Interviewer: What surface does this minibinder cover?

Designer: A mostly helical patch, with a few loop residues, on a DUF2750 domain-containing protein from Tolumonas. The 91-residue binder lays four strands and their connecting loops against it.

Interviewer: The target sequence is: MSYELTELERNAALRLNADYRYDHFISKVARSGELWALKDENGLLFLKSDNDETCLPVWPHAEYAQLWAVGDQAHYQPQSITLKIWLERWTDGLTQDGIAVTVFPIQGEENLVEEPSELAESLNKKLEQYAQEA

The starting binder is: MNLEEAFAKILGEELGEENVKLSKDPKDGVFFQRPGIAALLEKDENGEYSVLVMVRDKHGSEIASFEAKVSNEEDLKRIIKAAVKFYKKLQ

This is the structural model for those sequences.
Amino acid sequence: MSYELTELERNAALRLNADYRYDHFISKVARSGELWALKDENGLLFLKSDNDETCLPVWPHAEYAQLWAVGDQAHYQPQSITLKIWLERWTDGLTQDGIAVTVFPIQGEENLVEEPSELAESLNKKLEQYAQEA
Amino acid sequence: MNLEEAFAKILGEELGEENVKLSKDPKDGVFFQRPGIAALLEKDENGEYSVLVMVRDKHGSEIASFEAKVSNEEDLKRIIKAAVKFYKKLQ
């Protein structure tokens, strides 16, 4: 686990709206240097958006990914991805495959979907901001 | 007035909103959010309340959180007041 996640913070984060969850994800991932997806023996879990777009769900902490994986998907396991590898390789790979990203999705809620390049831009900008504050 | 009702009243007073909308927390508590600030009041397994207030700046960065155990309205108000004061400086 990359950062300490208290029960109180977890419960609060699960109630945030999609815009706040996005900002929370950006802040946490830019500080921790990692993000999380879900994987089984056949590979990564991909979802379909309401517009039938294929998207990769990502979370700032393994606990959120694990909590999302219920029912028929309960066998999926959290898979960490370093932010460095995400920015260097995954962004281009997902773009090339026409796969969008859904950031910090919650079951039964409205969730943001965006292009991998837009997420990378947000993360790079936050990294620059934190580097200047250090 | 119970702490959950006090939570809503204090948030409304400090933020200048007459009727703040709270959502239920499945773990026996209440939650509030608006752009830049979110707050949770939650009772633990021992029946003690804790409050968490998360504050973002105008750029969306989560800058601070205020977490404390609270047992009465005065303590709750002190925590929320401090968090809101900080929130207003960041906007």

How much is known about the pair?

Designer: The structures and effects on binding all come from a prediction model, so they are plausible guesses rather than measurements.

Interviewer: What does P26A do to the starting binder?

Designer: P26 sits in a binder loop, against target R15. The change is predicted to be helpful, and this design becomes the incumbent, the one to build on and beat. A26 has no steady target contact, but R15 now packs against binder L40 and forms a salt bridge with binder E42. Removing the proline may let R15 settle among other partners.

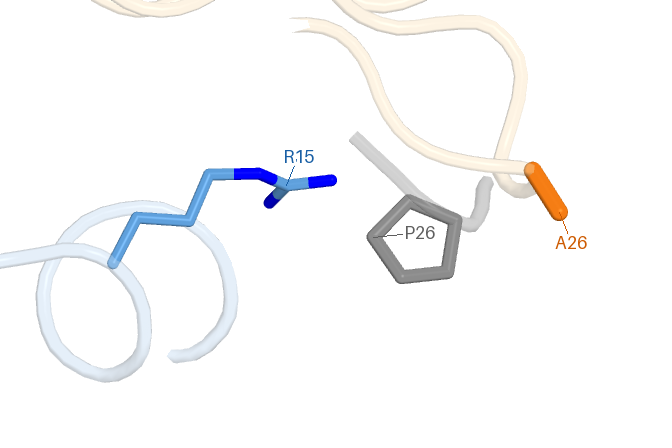
P26A beside target R15, with the old side chain gray, the new one orange and target residues blue. Each close-up shows one of several predicted models, with close polar atoms joined by dashes; the description keeps to bonds found in a majority of the models.

Interviewer: And R56Y?

Designer: Binder R56, on strand 3, touches target Y20 and forms a salt bridge with target D23. Tyrosine is predicted to be very harmful, leaving no reliable placement for the binder. A bulky, rigid ring may fit poorly beside Y20.

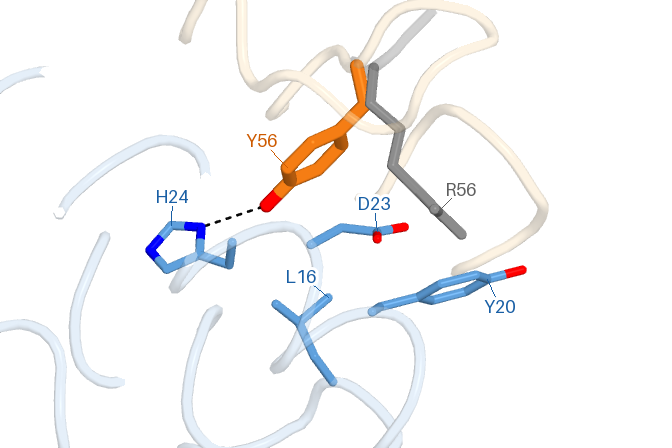
R56Y with target L16, Y20, D23 and H24.

Interviewer: What about L40A?

Designer: From strand 2, binder L40 lies against target L8, N11, A12 and R15. The change is predicted to be severely harmful. No convincing complex emerges, probably because alanine leaves a hollow where leucine fills the space against the helix.

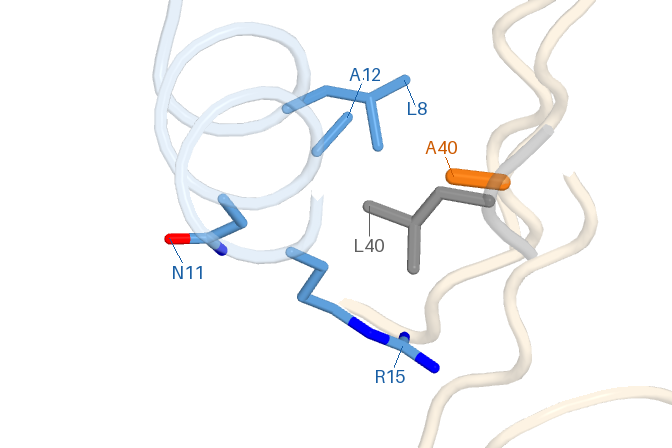
L40A with target L8, N11, A12 and R15.

Interviewer: How does A38F fare?

Designer: Binder A38, also on strand 2, rests on target Y20. Phenylalanine here is predicted to be harmful. The ring reaches target A12, R15 and L16 instead. Despite some new contacts elsewhere, binder F31 loses target A12, and binder Q33 loses its packing and side-chain bond with target N17. The ring seems to compete with its neighbours.

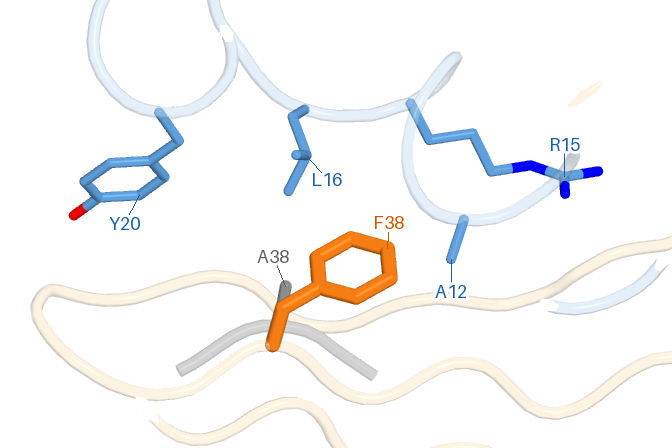
A38F with target A12, R15, L16 and Y20.

Interviewer: What happens with Q33M?

Designer: Binder Q33, on strand 1, hydrogen-bonds to the backbone of target R15 and N17 and to the N17 side chain, while touching L16 and N17. Methionine is predicted to be very harmful, and the binder's position becomes uncertain. It has similar reach but lacks the amide that makes those bonds, which is the likely problem.

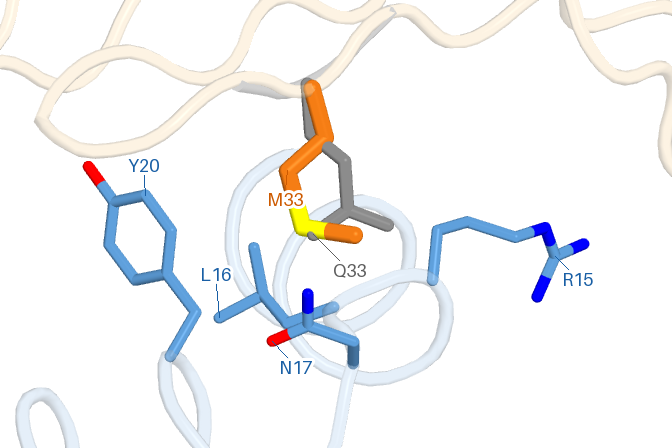
Q33M with target R15, L16, N17 and Y20.

Interviewer: And D25E?

Designer: D25, in a binder loop, forms a salt bridge with target R15. The change is predicted to be helpful and joins P26A in the incumbent. E25 packs against R15 without the bridge. Binder Q33 gains target Y20 but drops its side-chain bond to target N17, while binder A38 and R56 lose packing on target Y20 and D23, respectively. These contacts do not clearly explain the gain.

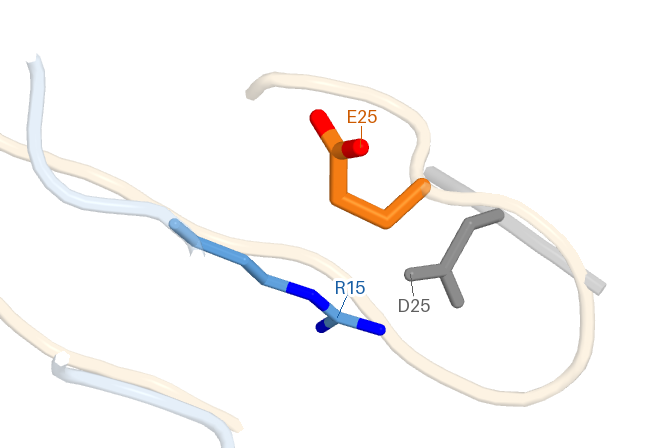
D25E with target R15.

Interviewer: What does F31I do?

Designer: The ring of binder F31, on strand 1, covers target A12, R15 and L16. Isoleucine is predicted to be highly harmful, with no dependable arrangement of the two chains. Both residues are nonpolar, so the ring's particular shape and reach probably matter.

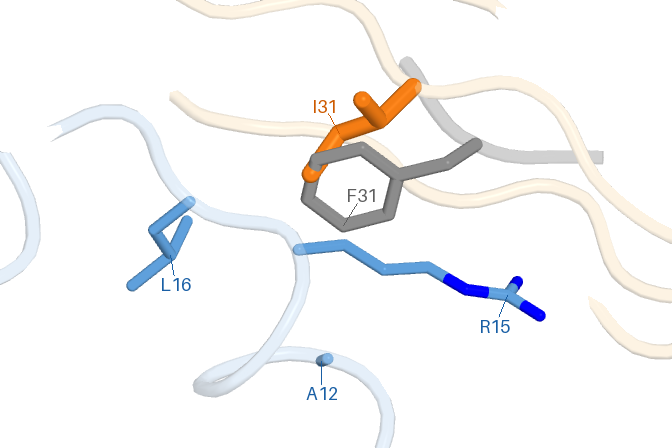
F31I with target A12, R15 and L16.

Interviewer: How about S50I?

Designer: Binder S50, on strand 3, touches target L8. This change is predicted to be very harmful, and the docking becomes unclear. Isoleucine might seem a natural partner for leucine, but several binder side chains already surround L8, perhaps leaving no room for a larger, branched one.

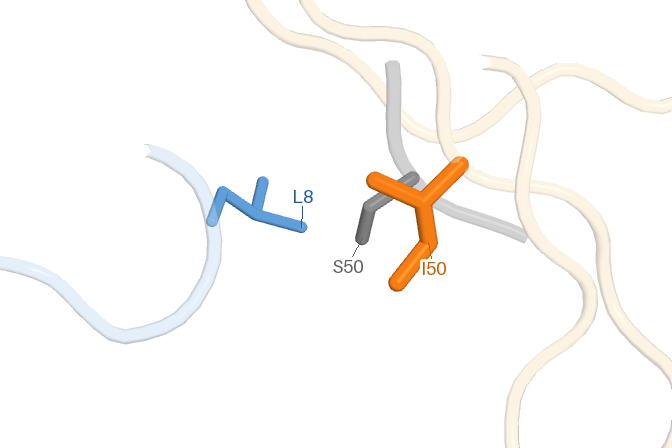
S50I with target L8.

Interviewer: And E67K?

Designer: On strand 4, binder E67 hydrogen-bonds to target T6 and leans on target L8. Reversing the charge is predicted to be severely harmful. No trustworthy complex results, possibly because lysine cannot accept a hydrogen bond from the threonine as glutamate can.

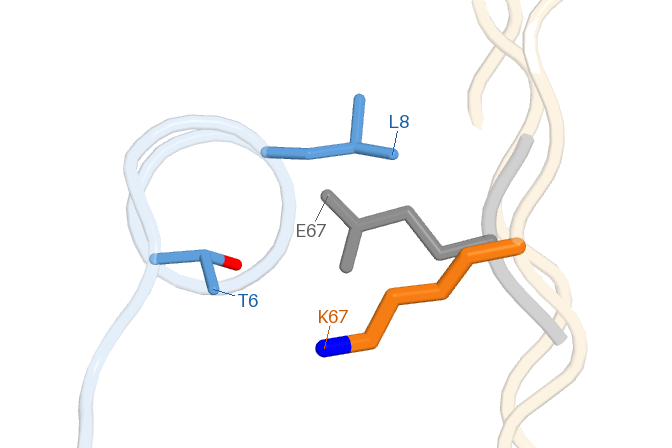
E67K with target T6 and L8.

Interviewer: What comes of E25R?

Designer: In the incumbent, loop residue E25 lies against target R15. Arginine is predicted to be very harmful, leaving the binder without a clear position. Aspartate and glutamate both suit this site, so repulsion between two arginines is a reasonable inference.

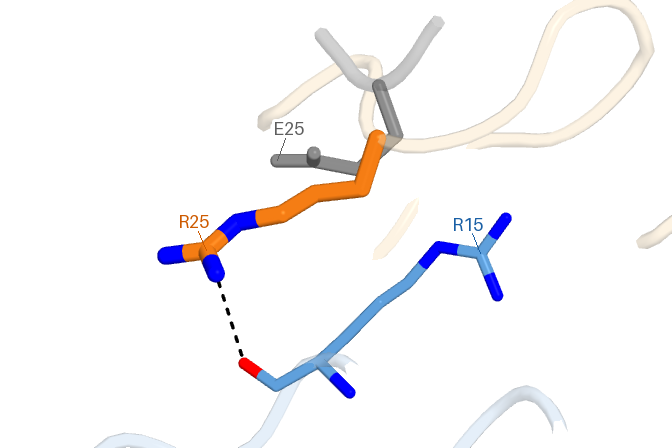
E25R with target R15.

Interviewer: What about S61G?

Designer: S61, in a binder loop, hydrogen-bonds to target K126 and Q129 and touches target Y130. Glycine is predicted to be strongly harmful. It only grazes target D23, S27 and K126. Salt bridges appear elsewhere, but binder F31, Q33 and L40 each lose some packing. Losing the hydroxyl and loosening the loop may unsettle the wider interface.

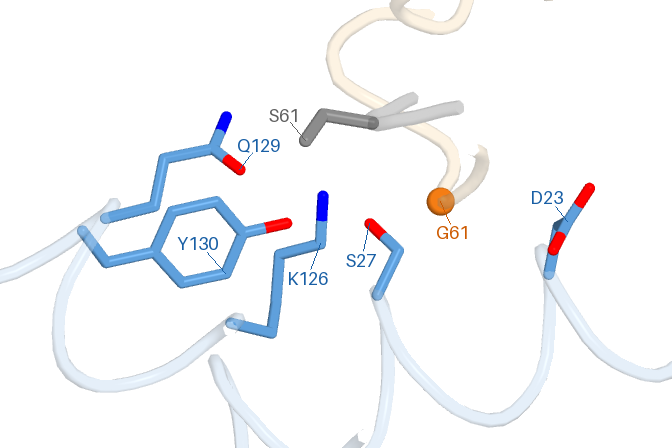
S61G with target D23, S27, K126, Q129 and Y130.

Interviewer: How does F31Y turn out?

Designer: Binder F31 still sits over target A12, R15 and L16. Adding a hydroxyl is predicted to be very harmful, and no reliable complex is found. The site may lack the room or a polar partner for it. Together with F31I, this suggests a preference for a plain aromatic ring.

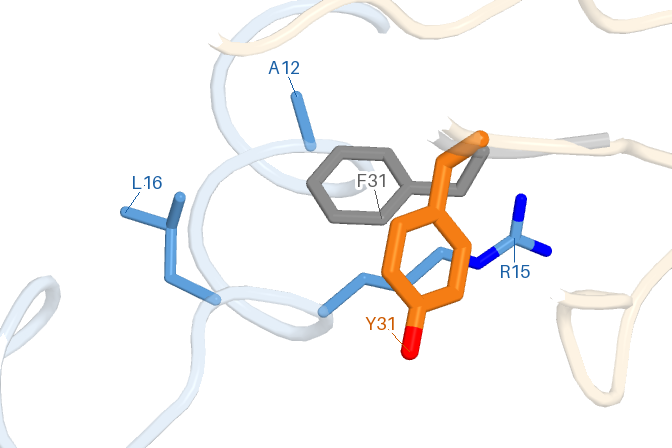
F31Y laid onto the earlier design's pose, with target A12, R15 and L16.

Interviewer: And Q33R?

Designer: Binder Q33 now bonds to the backbone of target R15 and N17 and touches target L16, N17 and Y20. The change is predicted to be highly harmful, with the binder's placement unresolved. Arginine's side chain donates hydrogen bonds but cannot accept them, and it brings positive charge near R15. As with methionine, the missing amide is a likely cause.

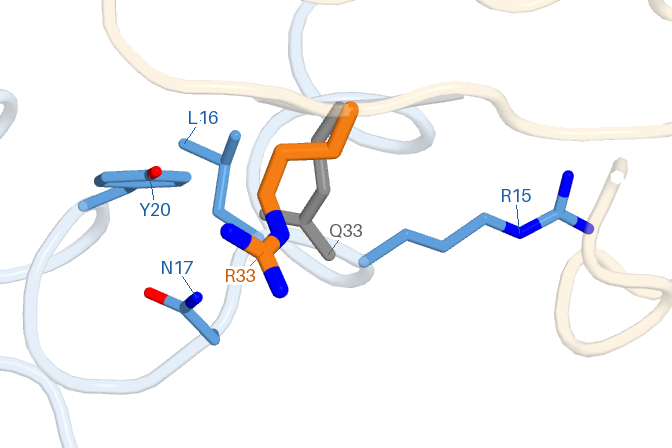
Q33R laid onto the earlier design's pose, with target R15, L16, N17 and Y20.

Interviewer: What does R56N do?

Designer: In the incumbent, R56 only brushes target L16, Y20 and D23. Asparagine is predicted to be very helpful, so the incumbent becomes D25E+P26A+R56N. N56 packs against Y20, and binder A38 gains a backbone hydrogen bond to that tyrosine. Binder E25 forms a salt bridge with target R15, and binder Q33 regains its side-chain bond to target N17, though Q33 leaves Y20 and binder M54 leaves target A12. A compact side chain may let the sheet seat better than either arginine or tyrosine allows.

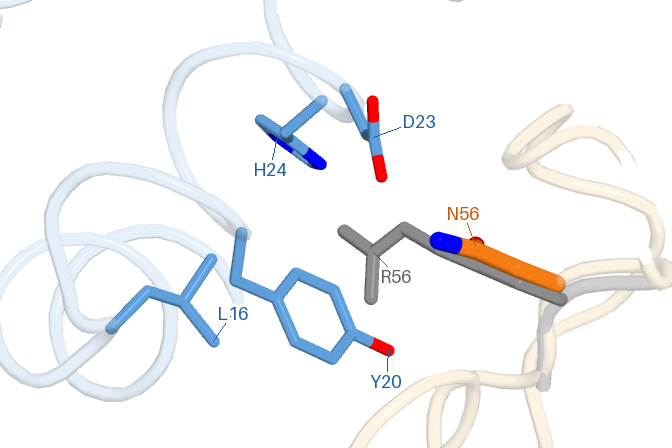
R56N with target L16, Y20, D23 and H24.

Interviewer: How about M54V?

Designer: Binder M54, on strand 3, contacts target L16. Valine is predicted to be severely harmful, yielding no convincing docked structure. It generally suits strands, but is probably too short to span the gap that flexible methionine crosses.

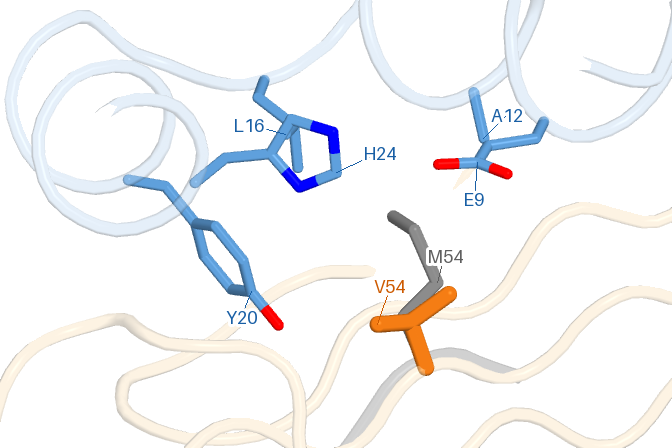
M54V laid onto the earlier design's pose, with target E9, A12, L16, Y20 and H24.

Interviewer: And S61G with N56 in place?

Designer: Here binder S61 hydrogen-bonds to target K126 and rests against it and target Y130. Glycine is again predicted to be very harmful. It makes only glancing contact with target S27 and K126. Binder E25 loses its salt bridge, and the backbone hydrogen bonds from binder A38 to target Y20 and binder H59 to target K126 disappear. The same outcome in both settings suggests that serine anchors this loop.

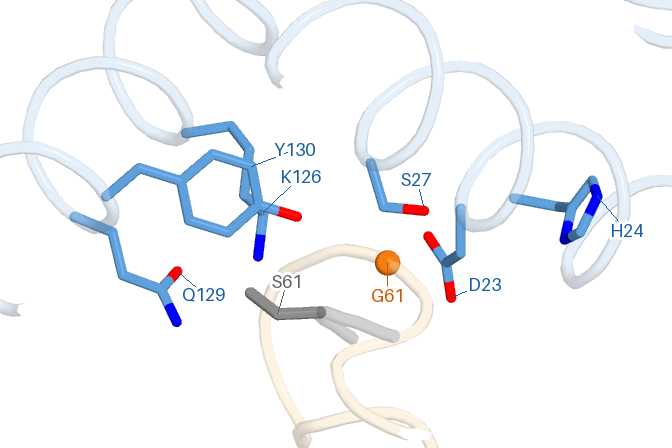
S61G with target D23, H24, S27, K126, Q129 and Y130.

Interviewer: Which design is best overall?

Designer: The one carrying D25E+P26A+R56N. Together, these changes are predicted to be very helpful relative to the start, and the interface is modelled with confidence.

Its sequence is: MNLEEAFAKILGEELGEENVKLSKEAKDGVFFQRPGIAALLEKDENGEYSVLVMVNDKHGSEIASFEAKVSNEEDLKRIIKAAVKFYKKLQ

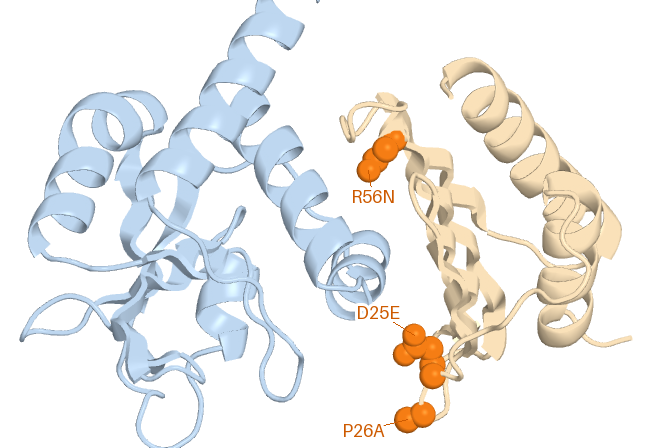
The whole final complex, with the target pale blue, the binder pale orange and the side chains changed by D25E+P26A+R56N as orange spheres.

Interviewer: So what does this target want from a binder?

Designer: The predictions favor a closely fitted nonpolar centre over target L8, A12, R15 and L16. On the binder, that means phenylalanine at 31, leucine at 40 and the long reach of methionine at 54.

Around that centre, they favor specific polar partners: glutamine at 33 for the backbone of target R15 and N17, serine at 61 for target K126, and glutamate at 67 for target T6. Near target R15, they prefer an acidic residue at binder position 25, glutamate over aspartate, and alanine over proline at 26. Beside target Y20, they prefer compact asparagine at 56.

They disfavor added bulk at binder positions 38 and 50, a large side chain at 56, and positive charge at 25, 33 or 67. They also argue against shortening 40 or 54, altering the ring at 31, or removing the amide at 33 or the hydroxyl at 61.